# Reading a nanobody interface on a reductase C-terminal domain

An aspartate lies on a strand of this target, a negative charge among largely hydrophobic neighbours. The target is a reductase C-terminal domain-containing protein from a Gammaproteobacteria bacterium, and the binder is a nanobody. Every structure and every effect on binding described here is a computed prediction, not a measurement.

Target sequence: MPWFWSDQFDLKLVIVGVSHGYDTVILRGAPASRSFSACYLRGGELIAIDTVNAPKDQMAARKLIAAHVRPSPDKLADPAIPLKDTF

Starting nanobody: QVQLQESGGGLVQAGGSLRLSCAASGSTSNIRYMGWYRQAPGKEREFVATINSGGVAIYADSVKGRFTISRDNAKNTVYLQMNSLKPEDTAVYYCAVIVSRNPYGGYLEDYWGQGTQVTVSS

Numbering runs sequentially along each chain, without an antibody scheme. The aspartate is the target's Asp50, and the nanobody meets it with Arg32 and Tyr33 from its first binding loop, CDR1, and Asn52 from CDR2. Each trial applies mutations to the best design so far, and they carry forward only if the variant ranks higher.

## CDR2 and the target's strands

Trial 1 changes Asn52 to Leu and Gly54 to Leu, both in CDR2, and ranks lower than the starting design. Asn52 hydrogen-bonds to the target's Tyr40 and Asp50, while Gly54 grazes target Tyr22, Val25 and Tyr40. The variant has no reliable placement. Leucine cannot make those side-chain bonds at 52 and may be crowded at 54, so either could be responsible.

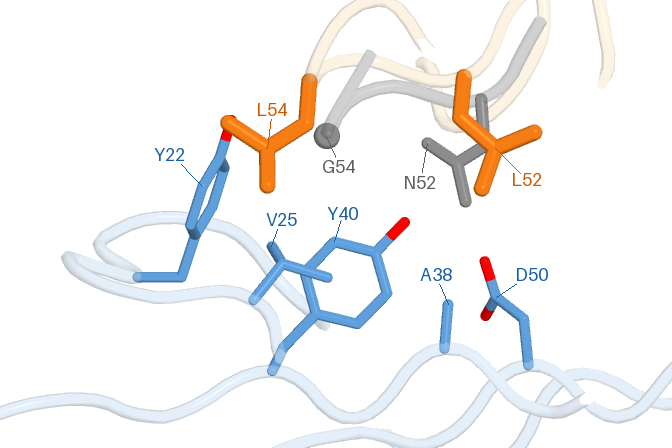
Asn52 to Leu and Gly54 to Leu near target Tyr22, Tyr40 and Asp50, with old side chains gray, new ones orange and target residues blue. The close-ups each come from a single predicted structure, whose polar contacts are dashed; a bond that most other predictions lack is treated as absent in the text.

Trial 2 combines Gly54 to Asp and Ile58 to Tyr in CDR2 with Leu108 to Asn in CDR3, and is expected to hurt badly. Ile58 rests against the target's Leu11 and Phe36, and Leu108 against its Ile15. How the variant would sit is uncertain, but it adds polarity at both hydrophobic patches, a plausible cost.

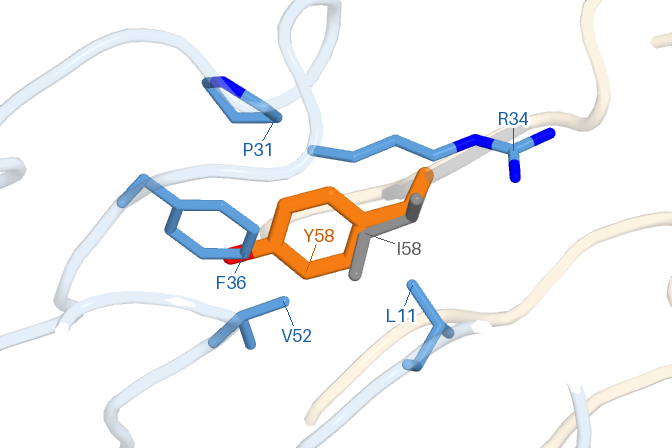
Ile58 to Tyr, laid onto the earlier pose beside target Leu11, Arg34 and Phe36.

In trial 3, Ile58 to Tyr comes with Asp110 to Phe in CDR3, and the pair ranks far lower. Asp110 has no lasting contact to lose, and the variant finds no clear position. Tyr58 is shared with the previous trial, suggesting that a ring fits poorly where isoleucine meets target Phe36.

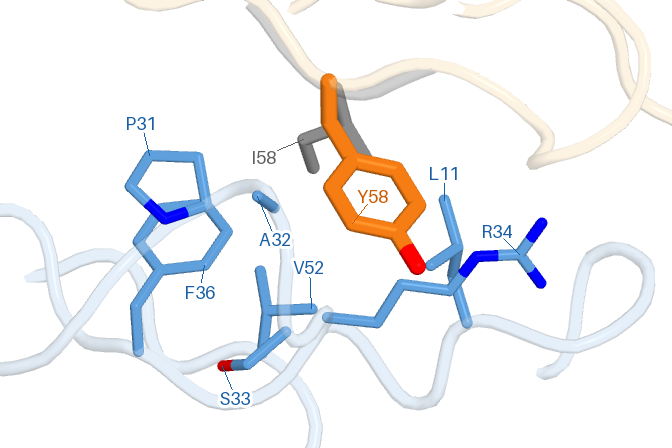
Ile58 to Tyr, overlaid on the earlier pose near target Leu11, Pro31 and Phe36.

## CDR1 and its CDR2 neighbours

Trial 4 takes Arg32 to Gly in CDR1 and Tyr59 to Val in CDR2, and is expected to hurt. Arg32 forms a salt bridge with target Asp50, bonds to the target backbone at Gly17, and lies against its Ile15, Ser19 and Tyr40. Glycine keeps none of this, and Val59 gives up a faint touch on target Arg34. Binder Ser53 gains a hydrogen bond to target Tyr40, apparently too little to compensate.

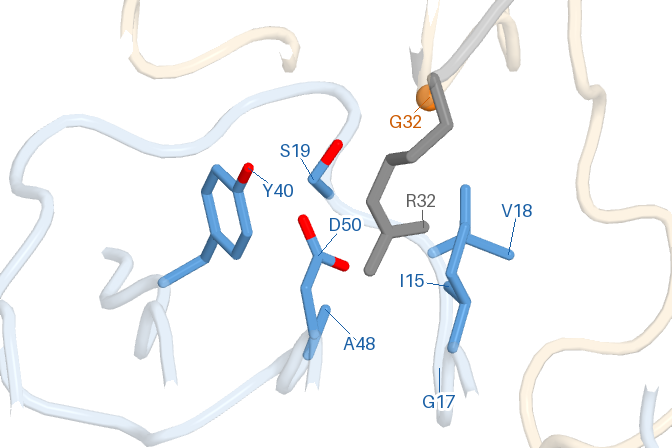
Arg32 to Gly among target Ile15, Gly17, Tyr40 and Asp50.

With Tyr33 to Arg in CDR1 and Val56 to Leu in CDR2, trial 5 ranks far lower. Tyr33 covers the target's Leu13 and Ile15 while hydrogen-bonding to its Asp50, a double role suited to a ring bearing a hydroxyl. Val56 nestles against target Leu27, Pro31 and Phe36. No dependable complex emerges, and either change may spoil a close fit.

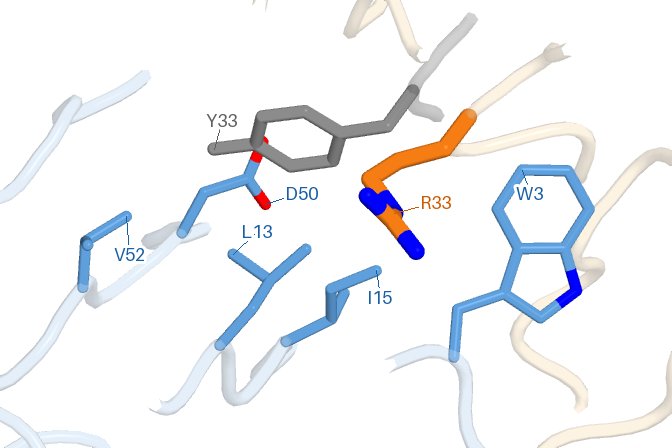
Tyr33 to Arg beside target Leu13, Ile15 and Asp50.

With Asn30 to Asp in CDR1 and Tyr59 to Phe, trial 6 ranks far higher. Where Asn30 only brushes target Val18, Asp30 settles against it and hydrogen-bonds to both the backbone and side chain of target Ser19. A carboxylate is a strong acceptor, which may suit this loop. Phe59 bonds through its backbone to target Arg34. Elsewhere, binder Arg32 gains packing against target Asp50, while binder Phe47 loses it against target Leu11. The credit cannot be divided, and both mutations carry forward.

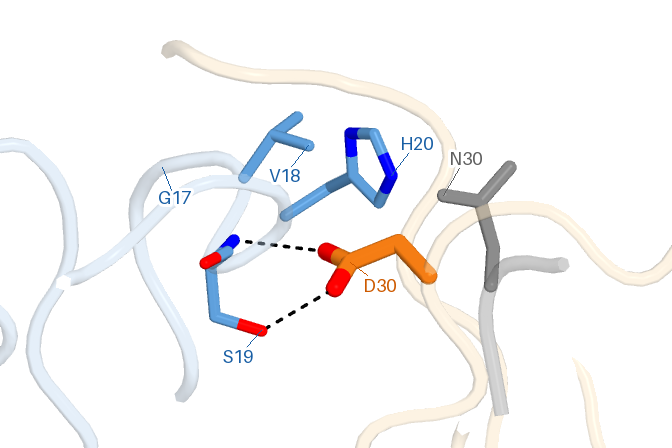
Asn30 to Asp next to target Val18, Ser19 and His20.

Trial 7 makes Gly54 to Leu and Ile58 to Asn, and falls far below the new best design so far. The variant's placement is unresolved. Asparagine is probably a poor partner for target Phe36, which Ile58 contacts, and there may be little room for a side chain where Gly54 approaches target Tyr22 and Tyr40.

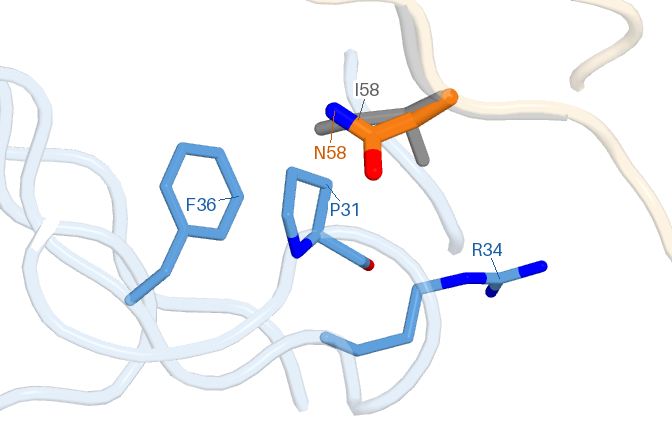
Ile58 to Asn, laid onto the earlier pose by target Pro31, Arg34 and Phe36.

Tyr33 to Asp, Val56 to Ile and Ile58 to Gln make up trial 8, which is expected to hurt greatly. With no trustworthy structure, the old contacts are the only guide. Asp33 would remove the ring from target Leu13 and Ile15 and bring a like charge toward target Asp50. The other mutations alter the hydrophobic cover over target Phe36.

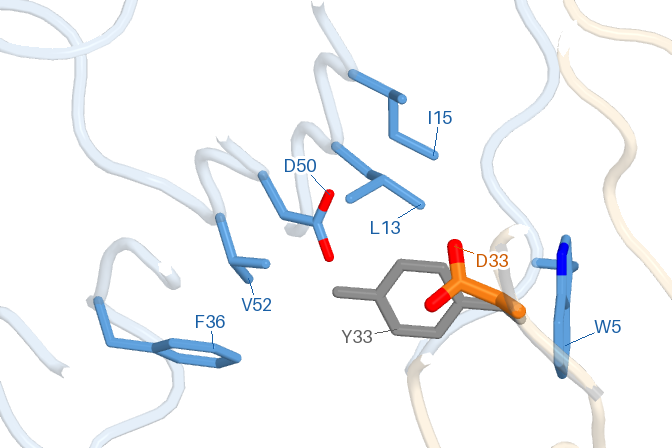
Tyr33 to Asp, overlaid on the earlier pose near target Leu13, Ile15 and Asp50.

Trial 9 pairs Asp30 to Asn with Arg32 to Lys and ranks far lower. In the best design so far, Arg32 bonds to the target backbone at Val16, Gly17 and Ile49, besides its salt bridge. Lysine keeps the charge but lacks arginine's broad, flat array of donors. The variant cannot be placed reliably, and Asp30's bonds to target Ser19 are at stake too.

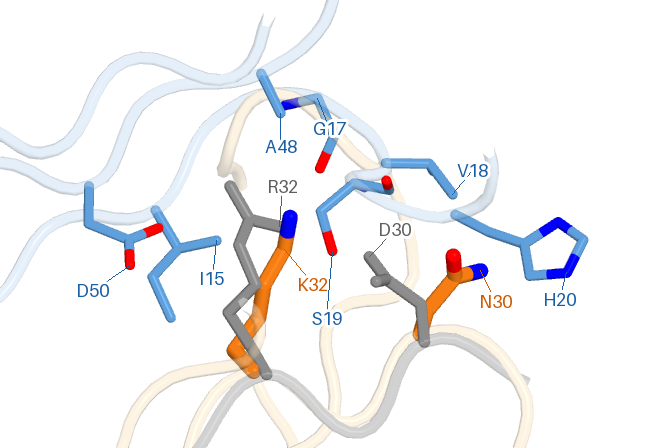
Arg32 to Lys and Asp30 to Asn, laid onto the earlier pose with target Gly17, Ser19 and Asp50.

## CDR1 and CDR3 along the target's Gly17 loop

Trial 10, Tyr33 to Arg with Pro103 to Ser in CDR3, is expected to hurt severely. Pro103 leans on target Val18 and makes a backbone-to-backbone hydrogen bond with target Gly17. Serine could in principle keep that bond, so losing the Tyr33 ring seems the likelier cause, though the variant's geometry is too uncertain to tell.

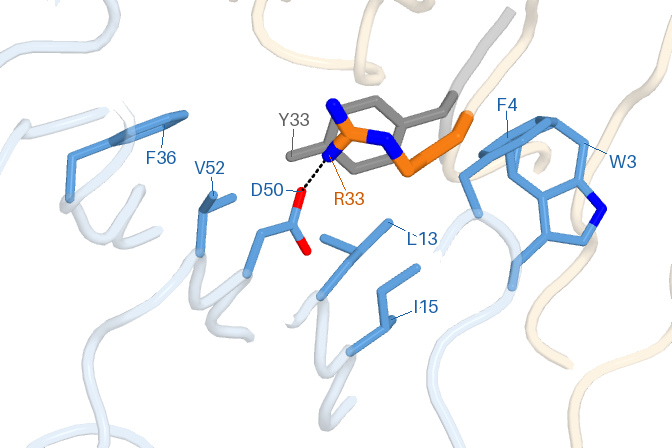
Tyr33 to Arg near target Phe4, Leu13, Ile15 and Asp50.

Changing Asp30 to Ser and Arg32 to Lys puts trial 11 far lower in the ranking. Both replacements are polar, yet no convincing complex forms. Polarity alone may not reproduce the way aspartate meets target Ser19, or the way arginine spans target Asp50 and the nearby backbone.

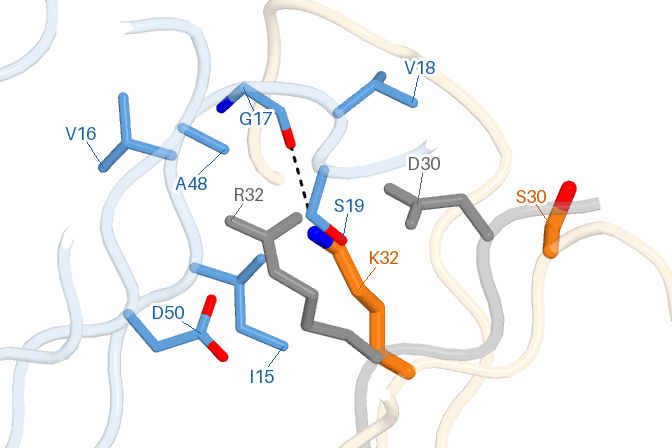
Arg32 to Lys and Asp30 to Ser beside target Gly17, Ser19 and Asp50.

Trial 12 changes Ser29 to Gly in CDR1, with Pro103 to Arg and Asp110 to Gly in CDR3, and is expected to help. Arg103 keeps the backbone bond to target Gly17 and trades proline's contact with target Val18 for a salt bridge to target Glu45, plus packing and a hydrogen bond with target His68. Its length and charge appear to bring new partners within reach.

Gly29 makes a backbone hydrogen bond to target His20, where serine had no stable contact, and binder Asp30 now also presses against target Ser19 and His20. Gly110 loses only a glancing touch on target Trp3. All three mutations carry forward, their separate shares unknown.

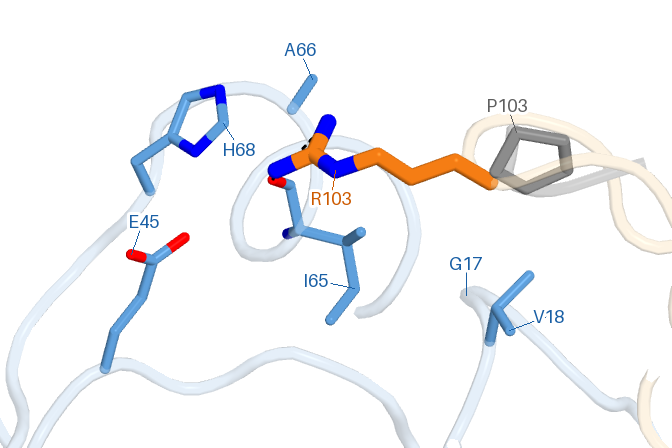
Pro103 to Arg with target Gly17, Glu45 and His68.

Trial 13 takes Gly29 to Ser and Arg32 to Lys, and ranks far below this updated design. The backbone bond to target His20 and the network around target Asp50 are both at risk, and the variant has no settled position. Earlier designs dock with Ser29, whereas no Lys32 variant docks convincingly, which points toward the lysine.

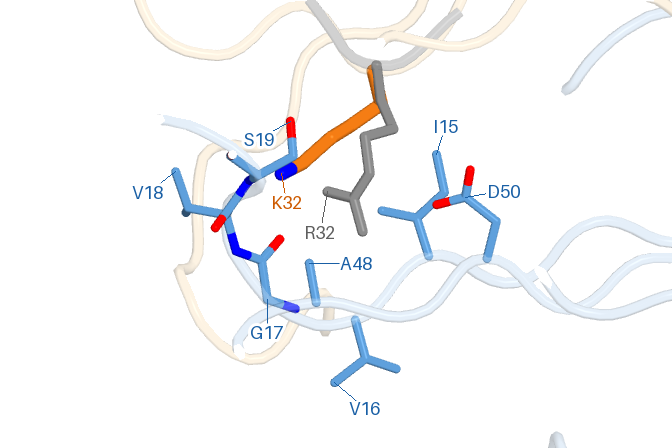
Arg32 to Lys, overlaid on the earlier pose among target Val16, Gly17 and Asp50.

## The target's aromatic N-terminus and the centre of the site

Gly35 to Leu in CDR1, Thr50 to Asn in CDR2 and Gly106 to Lys in CDR3 form trial 14, which ranks lower. The binder's Thr50 sits against target Phe4 and Trp5, but Asn50 merely skims target Leu11, perhaps because it lacks threonine's methyl group. Position 106 stays in marginal contact with target Arg62. Position 35 has no persistent target contact either way, so contacts cannot explain any effect there.

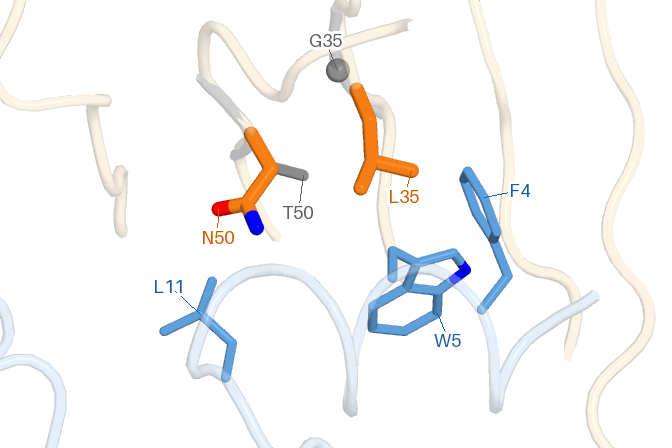
Thr50 to Asn and Gly35 to Leu, with target Phe4, Trp5 and Leu11.

Trial 15 combines Asp30 to His with Ile98 to Trp and Asn102 to Leu, the latter two in CDR3, and is expected to hurt considerably. Ile98 also lies against target Phe4 and Trp5, while Asn102 hardly reaches target Gly17 and Val18. The new arrangement is unclear. Tryptophan may be too bulky, and histidine may not replace aspartate at target Ser19.

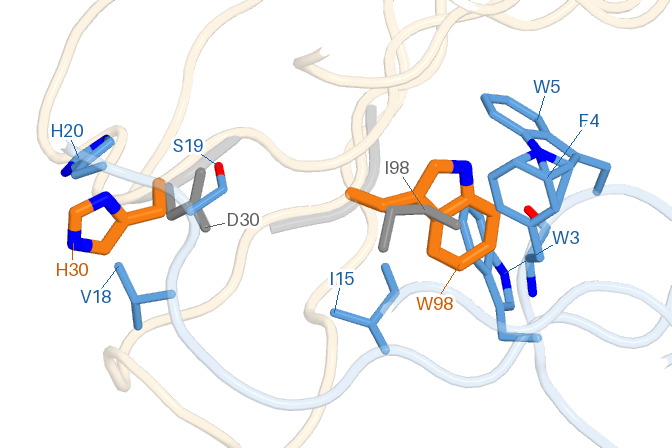
Ile98 to Trp and Asp30 to His, laid onto the earlier pose near target Phe4, Trp5 and Ser19.

In trial 16, Arg32 to Ser, Tyr33 to Ser and Ser53 to Met together rank far lower. Ser53, in CDR2, hydrogen-bonds to target Ser19 and, through its backbone, to target Tyr22. No reliable complex is predicted. Serines are probably too short to do the work of Arg32 and Tyr33 at target Asp50, and methionine lacks Ser53's hydroxyl.

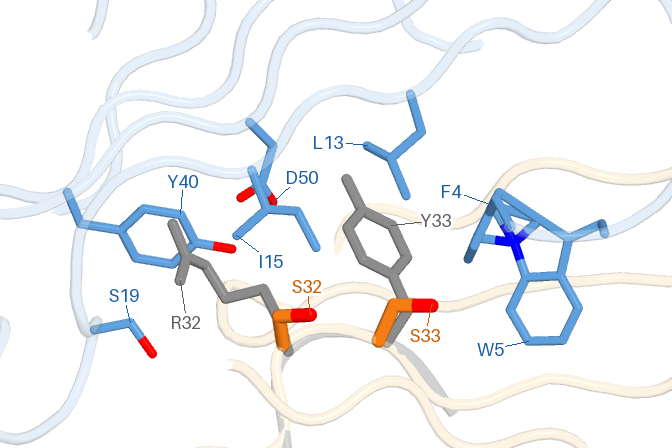
Arg32 to Ser and Tyr33 to Ser, overlaid on the earlier pose with target Ile15, Tyr40 and Asp50.

Trial 17 makes Tyr33 to Arg, Val56 to Met and, in CDR3, Val97 to Ile, and is expected to hurt greatly. Arg33 still lies along target Leu13 and Ile15 but loses tyrosine's contacts with target Phe4 and Asp50. Binder Arg32 also loses its packing against target Tyr40 and Asp50, suggesting that the disturbance spreads. Met56 keeps valine's partners and adds target Val25, and binder Gly54 gains a backbone bond to target Tyr40, without rescuing the design. Position 97 has no consistent target contact before or after.

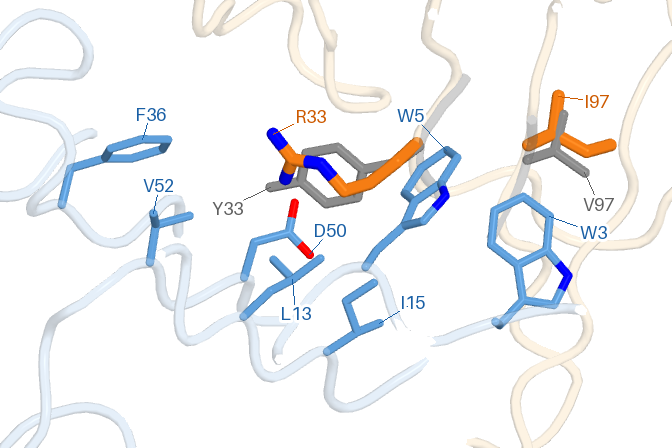
Tyr33 to Arg and Val97 to Ile, with target Leu13, Ile15 and Asp50.

Trial 18 changes Asp30 to Asn, Ile98 to Leu and Arg103 to Pro, and ranks far lower. Asn30 retains only a hydrogen bond to target Ser19. Pro103 loses target Glu45 and His68 and just grazes the target's Gly17 and Val18. Leu98 keeps target Phe4 but exchanges its Trp5 for Trp3. Binder Arg32 loses packing against target Tyr40 and Asp50, and binder Ser100 its bond to target Gly17, so these contacts may support one another.

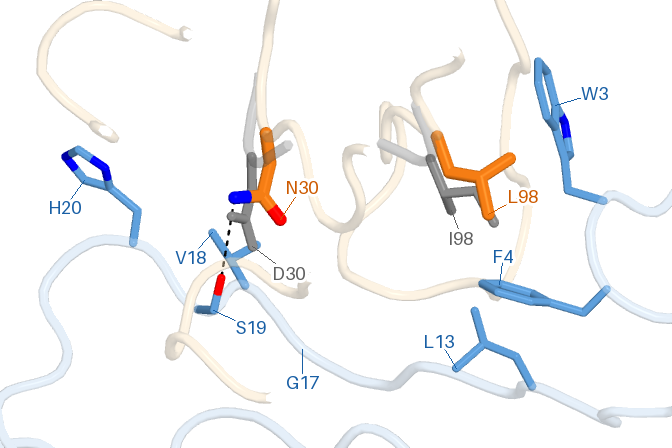
Asp30 to Asn and Ile98 to Leu near target Trp3, Phe4 and Ser19.

## The whole interface

The overall best design comes from trial 12 and ranks far higher than the start, with a confidently predicted interface. It carries Ser29 to Gly, Asn30 to Asp, Tyr59 to Phe, Pro103 to Arg and Asp110 to Gly.

Final nanobody: QVQLQESGGGLVQAGGSLRLSCAASGSTGDIRYMGWYRQAPGKEREFVATINSGGVAIFADSVKGRFTISRDNAKNTVYLQMNSLKPEDTAVYYCAVIVSRNRYGGYLEGYWGQGTQVTVSS

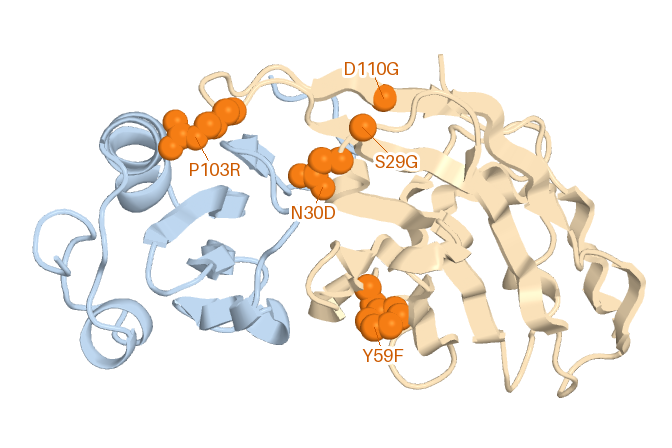
The final complex, with the target pale blue, the binder pale orange and side chains that differ from the start as orange spheres.

The predictions favor a binder that surrounds target Asp50 with arginine at 32, tyrosine at 33 and asparagine at 52. Along the target loop from Gly17 to His20, they favor glycine at 29, a carboxylate at 30 and a small hydroxyl at 53. A long, positive side chain at 103 extends the interface to target Glu45 and His68.

Around this polar centre, the favored side chains are compact and branched: Val56 and Ile58 over target Phe36, Thr50 and Ile98 against target Phe4 and Trp5, and Leu108 on target Ile15.

Every trial changes several residues, so each preference is an inference. On that footing, the predictions argue against replacing Arg32, even with lysine, and against trading the Tyr33 ring for a charged or small residue. They also disfavor giving up Asp30, adding a side chain at 54, and placing tyrosine or a polar amide at 58.